# Reshaping a minibinder against a Methanocella Rieske-type ferredoxin

The starting design was a helical minibinder of 70 residues that had no well-defined seat on its target, a 2Fe-2S Rieske-type ferredoxin from Methanocella. All structures and binding effects described here are model predictions, and experiments might tell a different story.

Target sequence: MVYTKVAKTADIQPGTIKGFVIDGKKIAVANVDGQFFSIEDSCPHQKQPLSQGMMMGNVVMCLYHGYRVDLTTGESLNTANERVKTYPAKVEGDDILIDV

Starting design: SAYREALDEIKELFKTLLPDHYEKQKDVIDSFFNFVKSSEGEFSKKEQRMIIAFALKKLNEALEEARANQ

The two are predicted to dock like this:
């Protein structure tokens, strides 16, 4: 269990998602109505970053093939029983911390 | 529709202004335009504007990269 500071809460506004590289891993961090969630920043199709997708509530959609991921669970909305890896996230003060 | 027409125009700008970039990234660029055009009815008007803005942003980024390499 190793939490790494990735950003300030103000850096990721509600309804937005940003990409980071932490320990060589591509991580997307999203602010869903004031709560922060982190997932692997790679769409399975053509390996495009999910952080450059379009957020629709708690879902991010890759704009290249329409792959949709629930940001709160990592679950695919396109393929049953498929998940994108998630990472625990927490806020301490105004720091966003991710357990990679 | 105005949405499809805007997307067609942006795709043509990729092809005419950045032909080498388009050919190197053809599968990715075509997949994007095919998906967002064929899925028009699944998007609200606000979402359609966001998708057009996204396409323009990607075009402008590619144009600026091309100028920087001159």
């Amino acid at each position: 269990m190793v939490y790494t500071k990735v950003a300030k809460t103000a850096d990721i506004q509600p309804g937005t998602i940003k990409g980071f590289v932490i320990d060589g891993k591509k991580i997307a961090v999203a602010n869903v109505d004031g709560q922060f969630f982190s997932i692997e920043d790679s769409c399975p199709h053509q390996k495009q970053p999910l952080s450059q997708g379009m957020m629709m509530g708690n879902v991010v959609m890759c704009l290249y093939h329409g792959y949709r991921v629930d940001l709160t669970t990592g679950e695919s909305l396109n393929t049953a029983n498929e998940r994108v890896k998630t990472y625990p996230a927490k806020v301490e003060g105004d720091d966003i911390l991710i357990d990679v | 529709s105005a949405y499809r027409e805007a997307l067609d125009e942006i795709k043509e700008l990729f092809k005419t202004l950045l032909p080498d970039h388009y050919e190197k990234q053809k599968d990715v660029i075509d997949s994007f335009f095919n998906f967002v055009k064929s899925s028009e009815g699944e998007f609200s008007k606000k979402e359609q504007r966001m998708i057009i803005a996204f396409a323009l942003k990607k075009l402008n980024e590619a144009l600026e990269e091309a100028r920087a390499n001159q």

Each round made one or more swaps in the template, meaning the best design up to that point.

## Round 1: I51K

With I51K in binder helix 3, the modelled interface deteriorated. Lysine put a charge where a branched hydrocarbon had been, but neither design could be placed reliably on the target, so no contact explained the result.

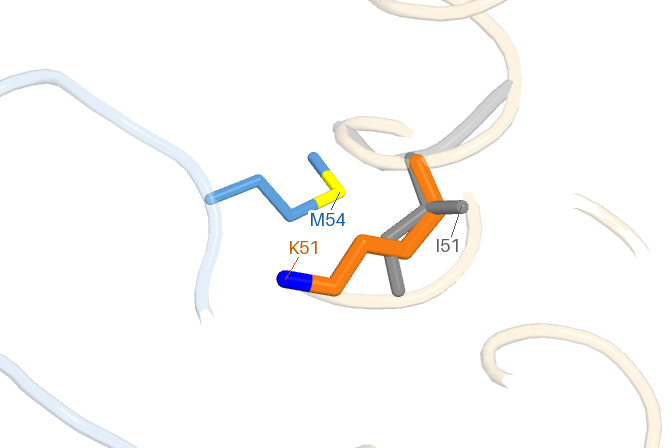
I51K near target Met54, with the old binder laid onto the new pose, the old side chain gray, the new one orange and target residues blue. The close-ups each come from a single predicted structure, whose polar contacts are dashed; a bond that most other predictions lack is treated as absent in the text.

## Round 2: E42D

The calculation was essentially indifferent to E42D in helix 2, and the template stayed. Aspartate kept the negative charge on a shorter side chain, and the binder's position remained uncertain.

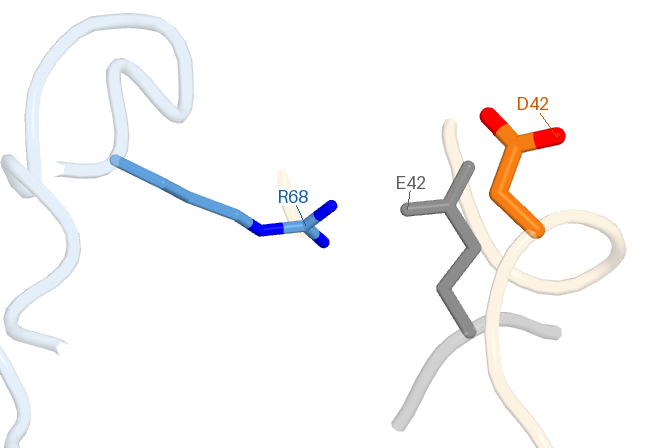
E42D shown with target Arg68.

## Round 3: S31Y, F54V and K58N

The combination of S31Y in helix 2 with F54V and K58N in helix 3 was disfavored. One helix gained an aromatic ring while the other lost a ring and a positive charge. Without a trustworthy pose, the cause could not be traced.

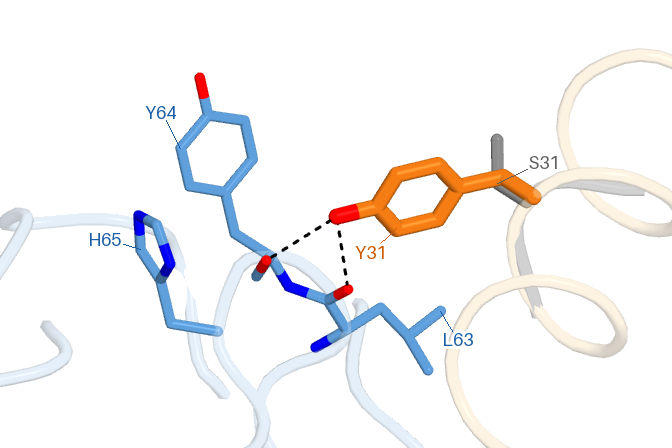
S31Y with target Leu63, Tyr64 and His65, the old binder overlaid on the new pose.

## Round 4: D27Y

D27Y left the modelled interface about level and was not kept. Trading a small acid on helix 2 for a large aromatic side chain still left the placement unresolved.

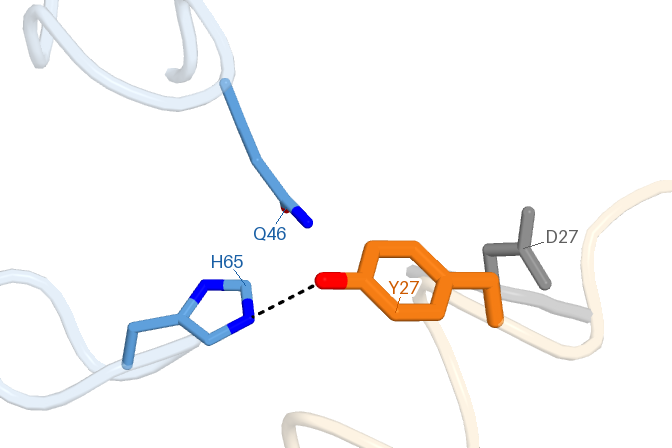
D27Y shown with target Gln46 and His65.

## Round 5: F54L

F54L in helix 3 was neither favored nor disfavored. The variant did take up a definite position, with binder Leu54 against target Met54, a natural pairing of nonpolar side chains. That brought no overall gain, so the starting design remained the template.

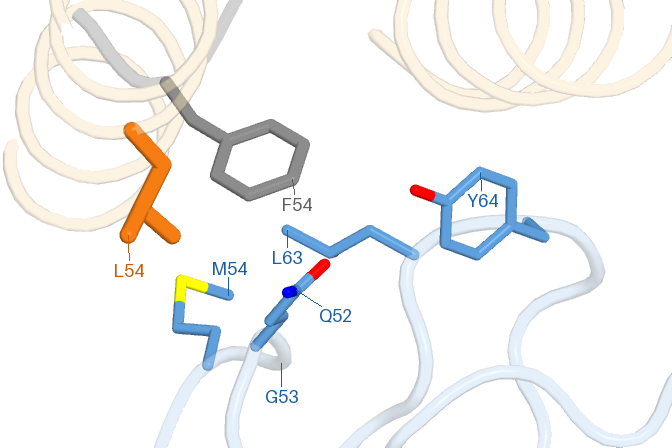
F54L with target Gln52, Gly53, Met54, Leu63 and Tyr64.

## Round 6: E42Y, F43V and E47A

The modelled interface deteriorated when E42Y, F43V and E47A were made together. Helices 2 and 3 each lost an acid, and the loop between them lost a ring. Neither pose was dependable enough to suggest a reason.

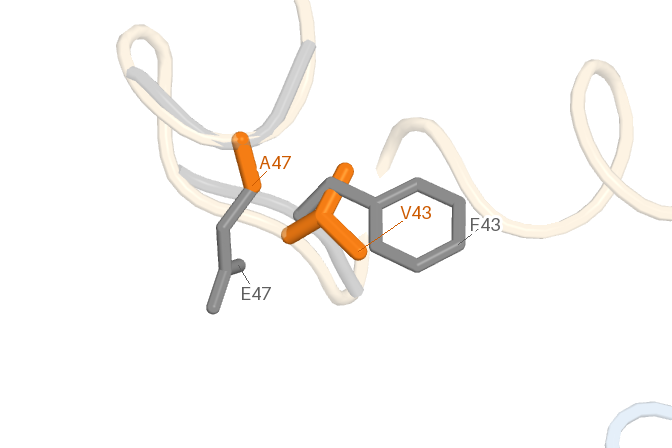
F43V and E47A, the old binder overlaid on the new pose, with no target residue near enough to draw.

## Round 7: M50F

M50F in helix 3 improved the modelled interface greatly and became the template. The previously unsettled binder now had a defined seat, with its Phe50 lying against target Gly53, Met54 and Leu63.

Glycine has no side chain, so a flat ring can approach its backbone closely, while methionine and leucine offer nonpolar surfaces alongside. The rigid phenyl ring probably filled this patch better than the slender, flexible methionine it replaced.

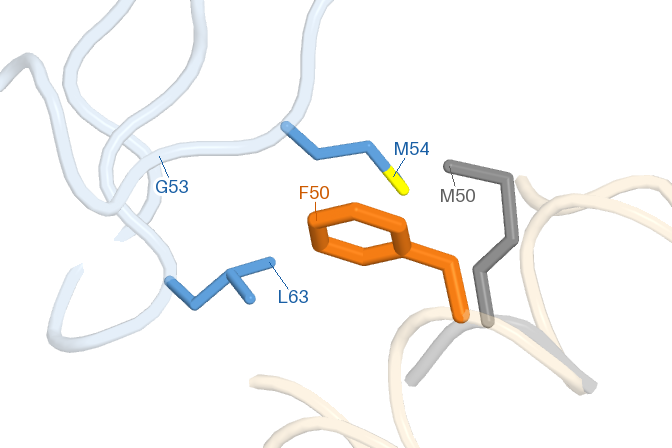
M50F with target Gly53, Met54 and Leu63.

## Round 8: V28I, F32I and E42R

The helix 2 swaps V28I, F32I and E42R were strongly disfavored. In the template, binder Val28 had rested on target Tyr64, binder Phe32 had covered target Leu63 and Tyr64, and binder Glu42 had grazed target Arg68.

The variant lost its defined placement. Altered nonpolar packing or repulsion between two arginines could have contributed, but these effects were not separated.

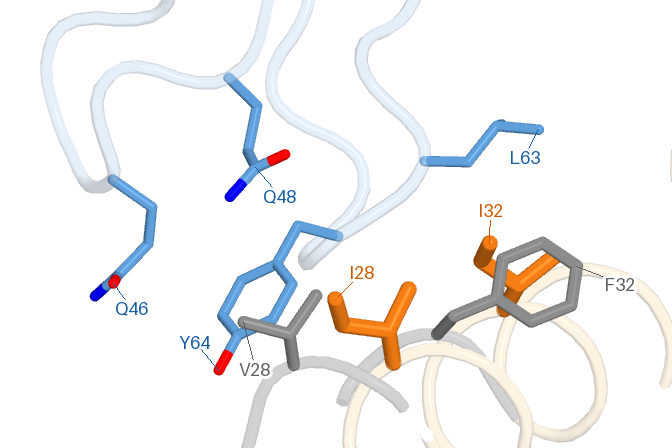
F32I and V28I with target Gln46, Gln48, Leu63 and Tyr64.

## Round 9: S31N, F32M and E47Q

The calculation favored S31N, F32M and E47Q as a set, and all three were carried forward. Binder Asn31, like the serine before it, only brushed target Gln46 and Tyr64. Binder Met32 kept the contact with target Tyr64 but gave up Leu63. On helix 3, binder Gln47 stayed against target Met54 and let go of Met56.

Elsewhere, binder Lys58 gained a hydrogen bond to target Tyr64. That bond, or the removal of a charge beside nonpolar methionines, may have helped, though no single swap could be credited here.

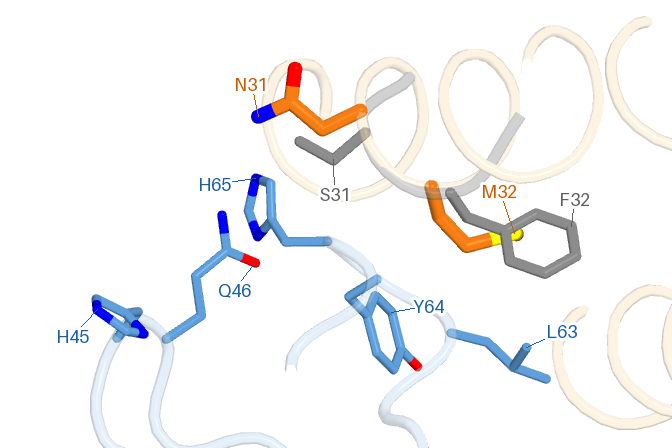
S31N and F32M with target His45, Gln46, Leu63, Tyr64 and His65.

## Round 10: N31S, M32F and F50Q

After N31S, M32F and F50Q, the modelled interface deteriorated sharply. Binder Ser31 formed hydrogen bonds to target Gln46 and His65, binder Phe32 reached both target Leu63 and Tyr64, and binder Phe54 picked up target Gln52.

However, binder Gln50 held only target Met54, losing Gly53 and Leu63, and the bond from binder Lys58 to target Tyr64 disappeared. The new contacts apparently could not make up for what the combined swaps cost.

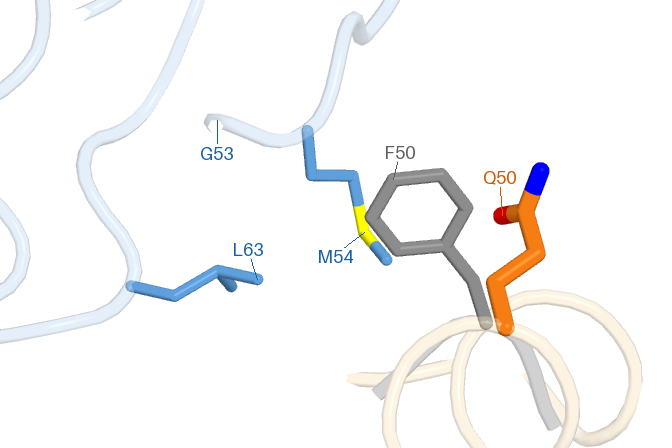
F50Q with target Gly53, Met54 and Leu63.

## Round 11: F50S

On its own, F50S was heavily disfavored by the calculation. The small, polar serine only skimmed target Met54 and no longer reached Gly53 or Leu63. Binder Phe43 and Gln47 also came off target Met54, while binder Met32 shifted from target Tyr64 to Leu63.

Binder Asn31 gained packing and a hydrogen bond with target Tyr64, without rescuing the design. These wider changes suggested that the ring had also held its neighbors in position.

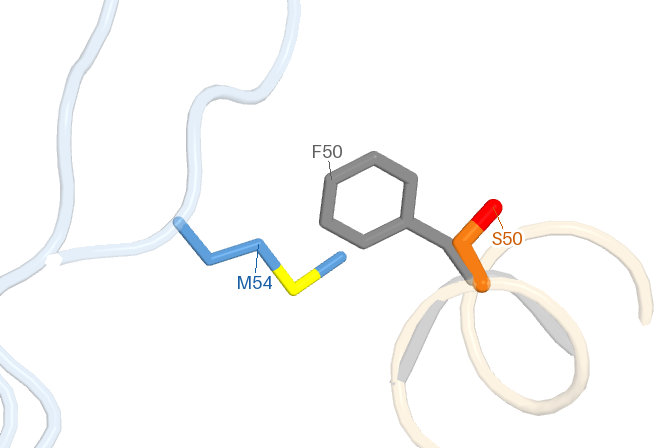
F50S with target Met54, the old binder overlaid on the new pose.

## Round 12: V36P, F43W and F54A

A large deterioration of the modelled interface followed V36P, F43W and F54A. Previously, binder Val36 had met target Leu63, binder Phe43 had lain on target Met54 and Met61, and binder Phe54 on target Leu63 and Tyr64.

The variant could not be placed with confidence. Proline can distort a helix, tryptophan needs extra room and alanine removes most of a packing surface, so any of them might have been responsible.

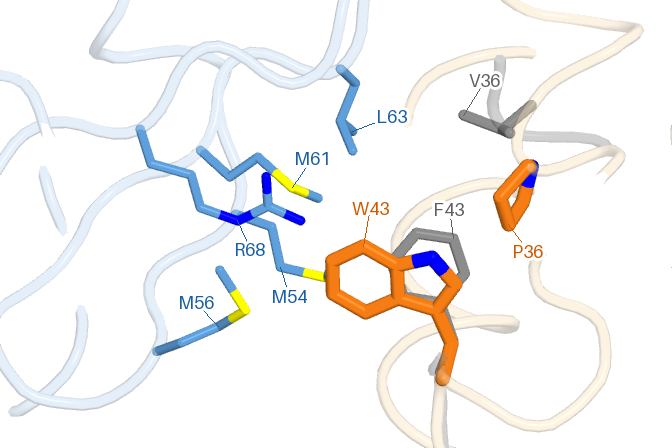
F43W and V36P with target Met54, Met56, Met61, Leu63 and Arg68, the variant overlaid on the earlier design's pose.

## Round 13: F50M

Restoring the original methionine through F50M was strongly disfavored. Binder Met50 retained target Met54 but lost Gly53 and Leu63. As with serine, binder Phe43 and Gln47 left target Met54, although binder Phe54 now reached target Gly53. Nonpolar character alone seemed insufficient at position 50, which pointed to the shape of the ring.

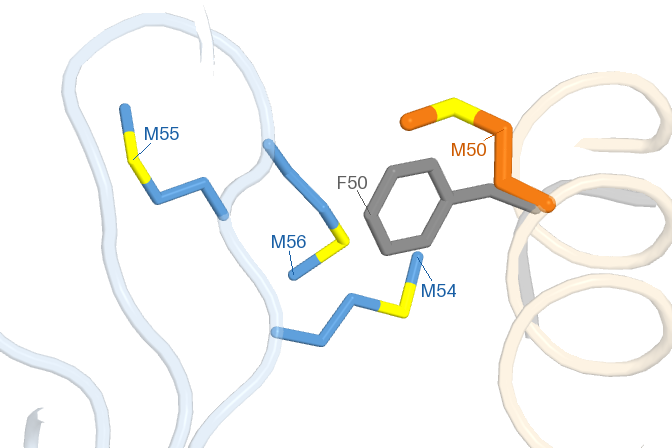
F50M with target Met54, Met55 and Met56, the old binder overlaid on the new pose.

## Round 14: E42Q, F43Y and F54W

E42Q, F43Y and F54W together made the modelled interface deteriorate severely, and no reliable pose remained. Glutamine removed the charge behind the template's salt bridge from binder Glu42 to target Arg68. Tyrosine added a hydroxyl to the ring facing target Met54 and Met61, and tryptophan enlarged the one facing target Leu63 and Tyr64. Each looked conservative, and their individual costs remained unknown.

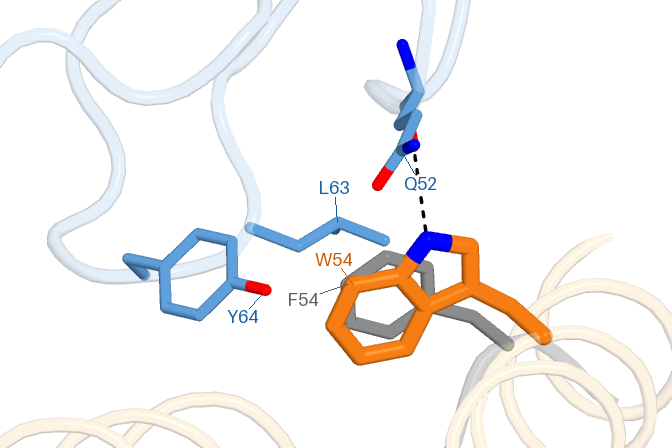
F54W with target Gln52, Leu63 and Tyr64.

## Round 15: K58R

With K58R in helix 3, the modelled interface improved, and the swap joined the template. Binder Lys58 had made hydrogen bonds to target Gln52 and Tyr64. The arginine instead lay against target Gln52, which binder Phe54 now contacted too.

Arginine keeps the positive charge but ends in a broad, flat group that can lie along an amide. Better packing around target Gln52 may therefore have outweighed the lost hydrogen bonds.

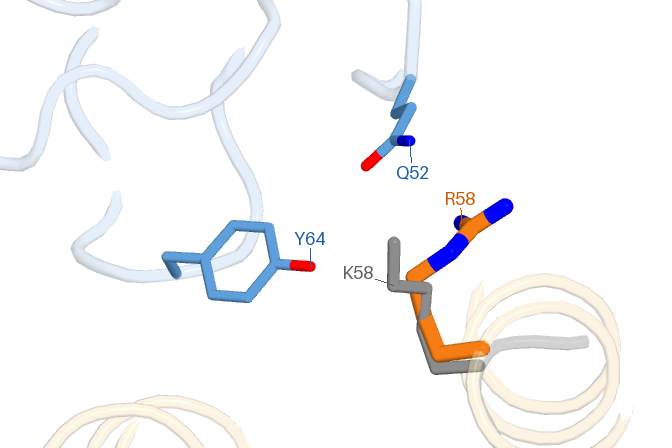
K58R with target Gln52 and Tyr64.

## Round 16: V36W

The calculation strongly disfavored V36W in helix 2. Valine had nestled against target Leu63, whereas tryptophan donated a hydrogen bond to that residue's backbone. Binder Val28 lost target Tyr64, and binder Phe54 and Arg58 both lost target Gln52, the arginine moving onto target Tyr64. The bulky indole probably made its bond at the expense of the surrounding fit.

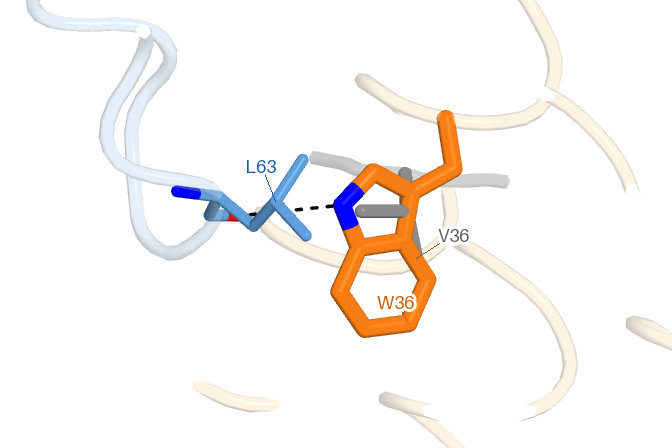
V36W with target Leu63.

## Round 17: M32E

M32E caused a steep deterioration in the modelled interface. Binder Glu32 sat against target Leu63 rather than Tyr64. Binder Val36 lost target Leu63, and binder Phe43 and Gln47 lost target Met54.

New contacts, including a hydrogen bond from binder Asp27 to target Tyr64, did not compensate. A carboxylate is costly to withdraw from water, and placing one against leucine was a likely source of the penalty.

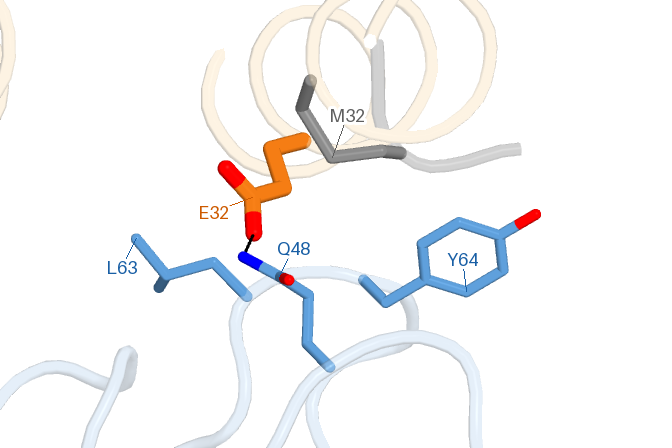
M32E with target Gln48, Leu63 and Tyr64.

## Round 18: M32F

Tested alone, M32F was disfavored by a wide margin. The ring touched both target Leu63 and Tyr64, where methionine had touched only the tyrosine. Yet binder Val36 lost target Leu63, and binder Arg58 lost target Gln52.

Together with the glutamate result, this suggested that position 32 needed a side chain both nonpolar and flexible enough to let its neighbors settle.

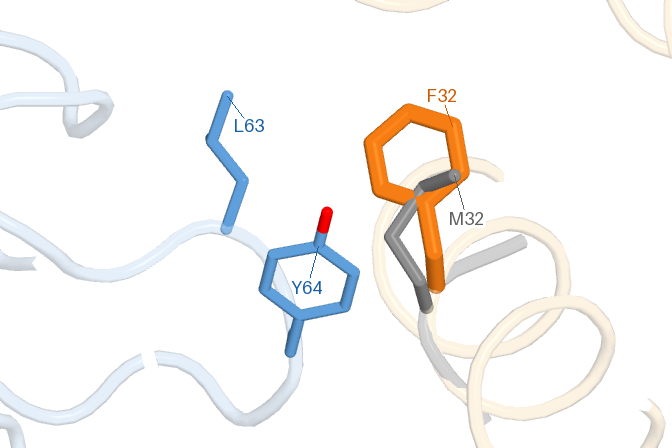
M32F with target Leu63 and Tyr64.

## Round 19: M32F, F50Q and R58K

The modelled interface deteriorated greatly with M32F, F50Q and R58K. Binder Phe32 again spanned target Leu63 and Tyr64, binder Gln50 kept only target Met54, and binder Lys58 hydrogen-bonded to target Gln52 where arginine had packed. Binder Val36 and Ile51 lost target Leu63, and binder Phe43 lost target Met54. The thinner nonpolar packing agreed with earlier rounds, although each swap's share was unclear.

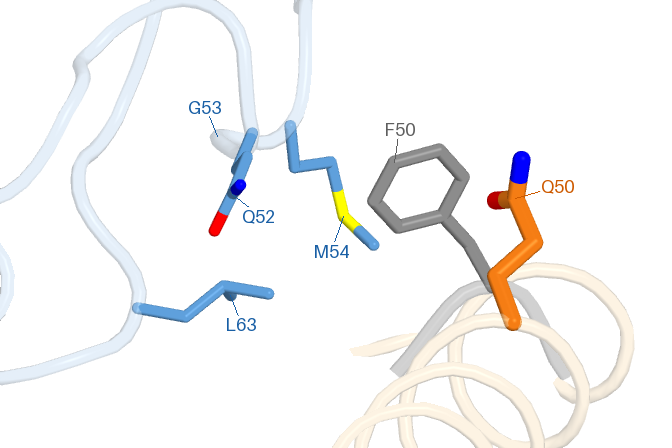
F50Q with target Gln52, Gly53, Met54 and Leu63.

## The final design

The best design was the template from round 15, carrying S31N, F32M, E47Q, M50F and K58R. The calculation favored it far above the start, and its interface was predicted with confidence.

Final sequence: SAYREALDEIKELFKTLLPDHYEKQKDVIDNMFNFVKSSEGEFSKKQQRFIIAFALKRLNEALEEARANQ

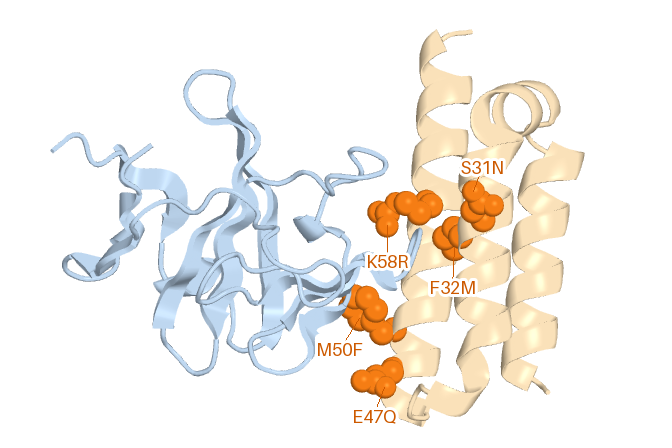
The whole final complex, with the target pale blue, the binder pale orange and side chains that differ from the start as orange spheres.

## What this target wants from a binder

The predictions favored a largely nonpolar face, built from helices 2 and 3 and their connecting loop, over target Met54, Leu63 and Tyr64. The clearest preference was phenylalanine at binder position 50, spanning target Gly53, Met54 and Leu63. Flexible methionine was preferred at position 32 against target Tyr64, compact valine at 36 against target Leu63, and arginine at 58 against target Gln52.

Other preferences were less firmly established. Binder Phe43, Ile51 and Phe54 extended the nonpolar face, and binder Val28 met target Tyr64. Binder Phe35, which was never varied, covered target Met61, Leu63, His65 and Gly66. The binder's neutral amides Asn31 and Gln47 lay against target His65 and Met54, respectively.

The calculations argued against serine or methionine at binder position 50, glutamate or phenylalanine at 32, tryptophan at 36 and, in the starting design, lysine at 51. They repeatedly favored keeping the whole face closely fitted over gaining a hydrogen bond while losing packing nearby.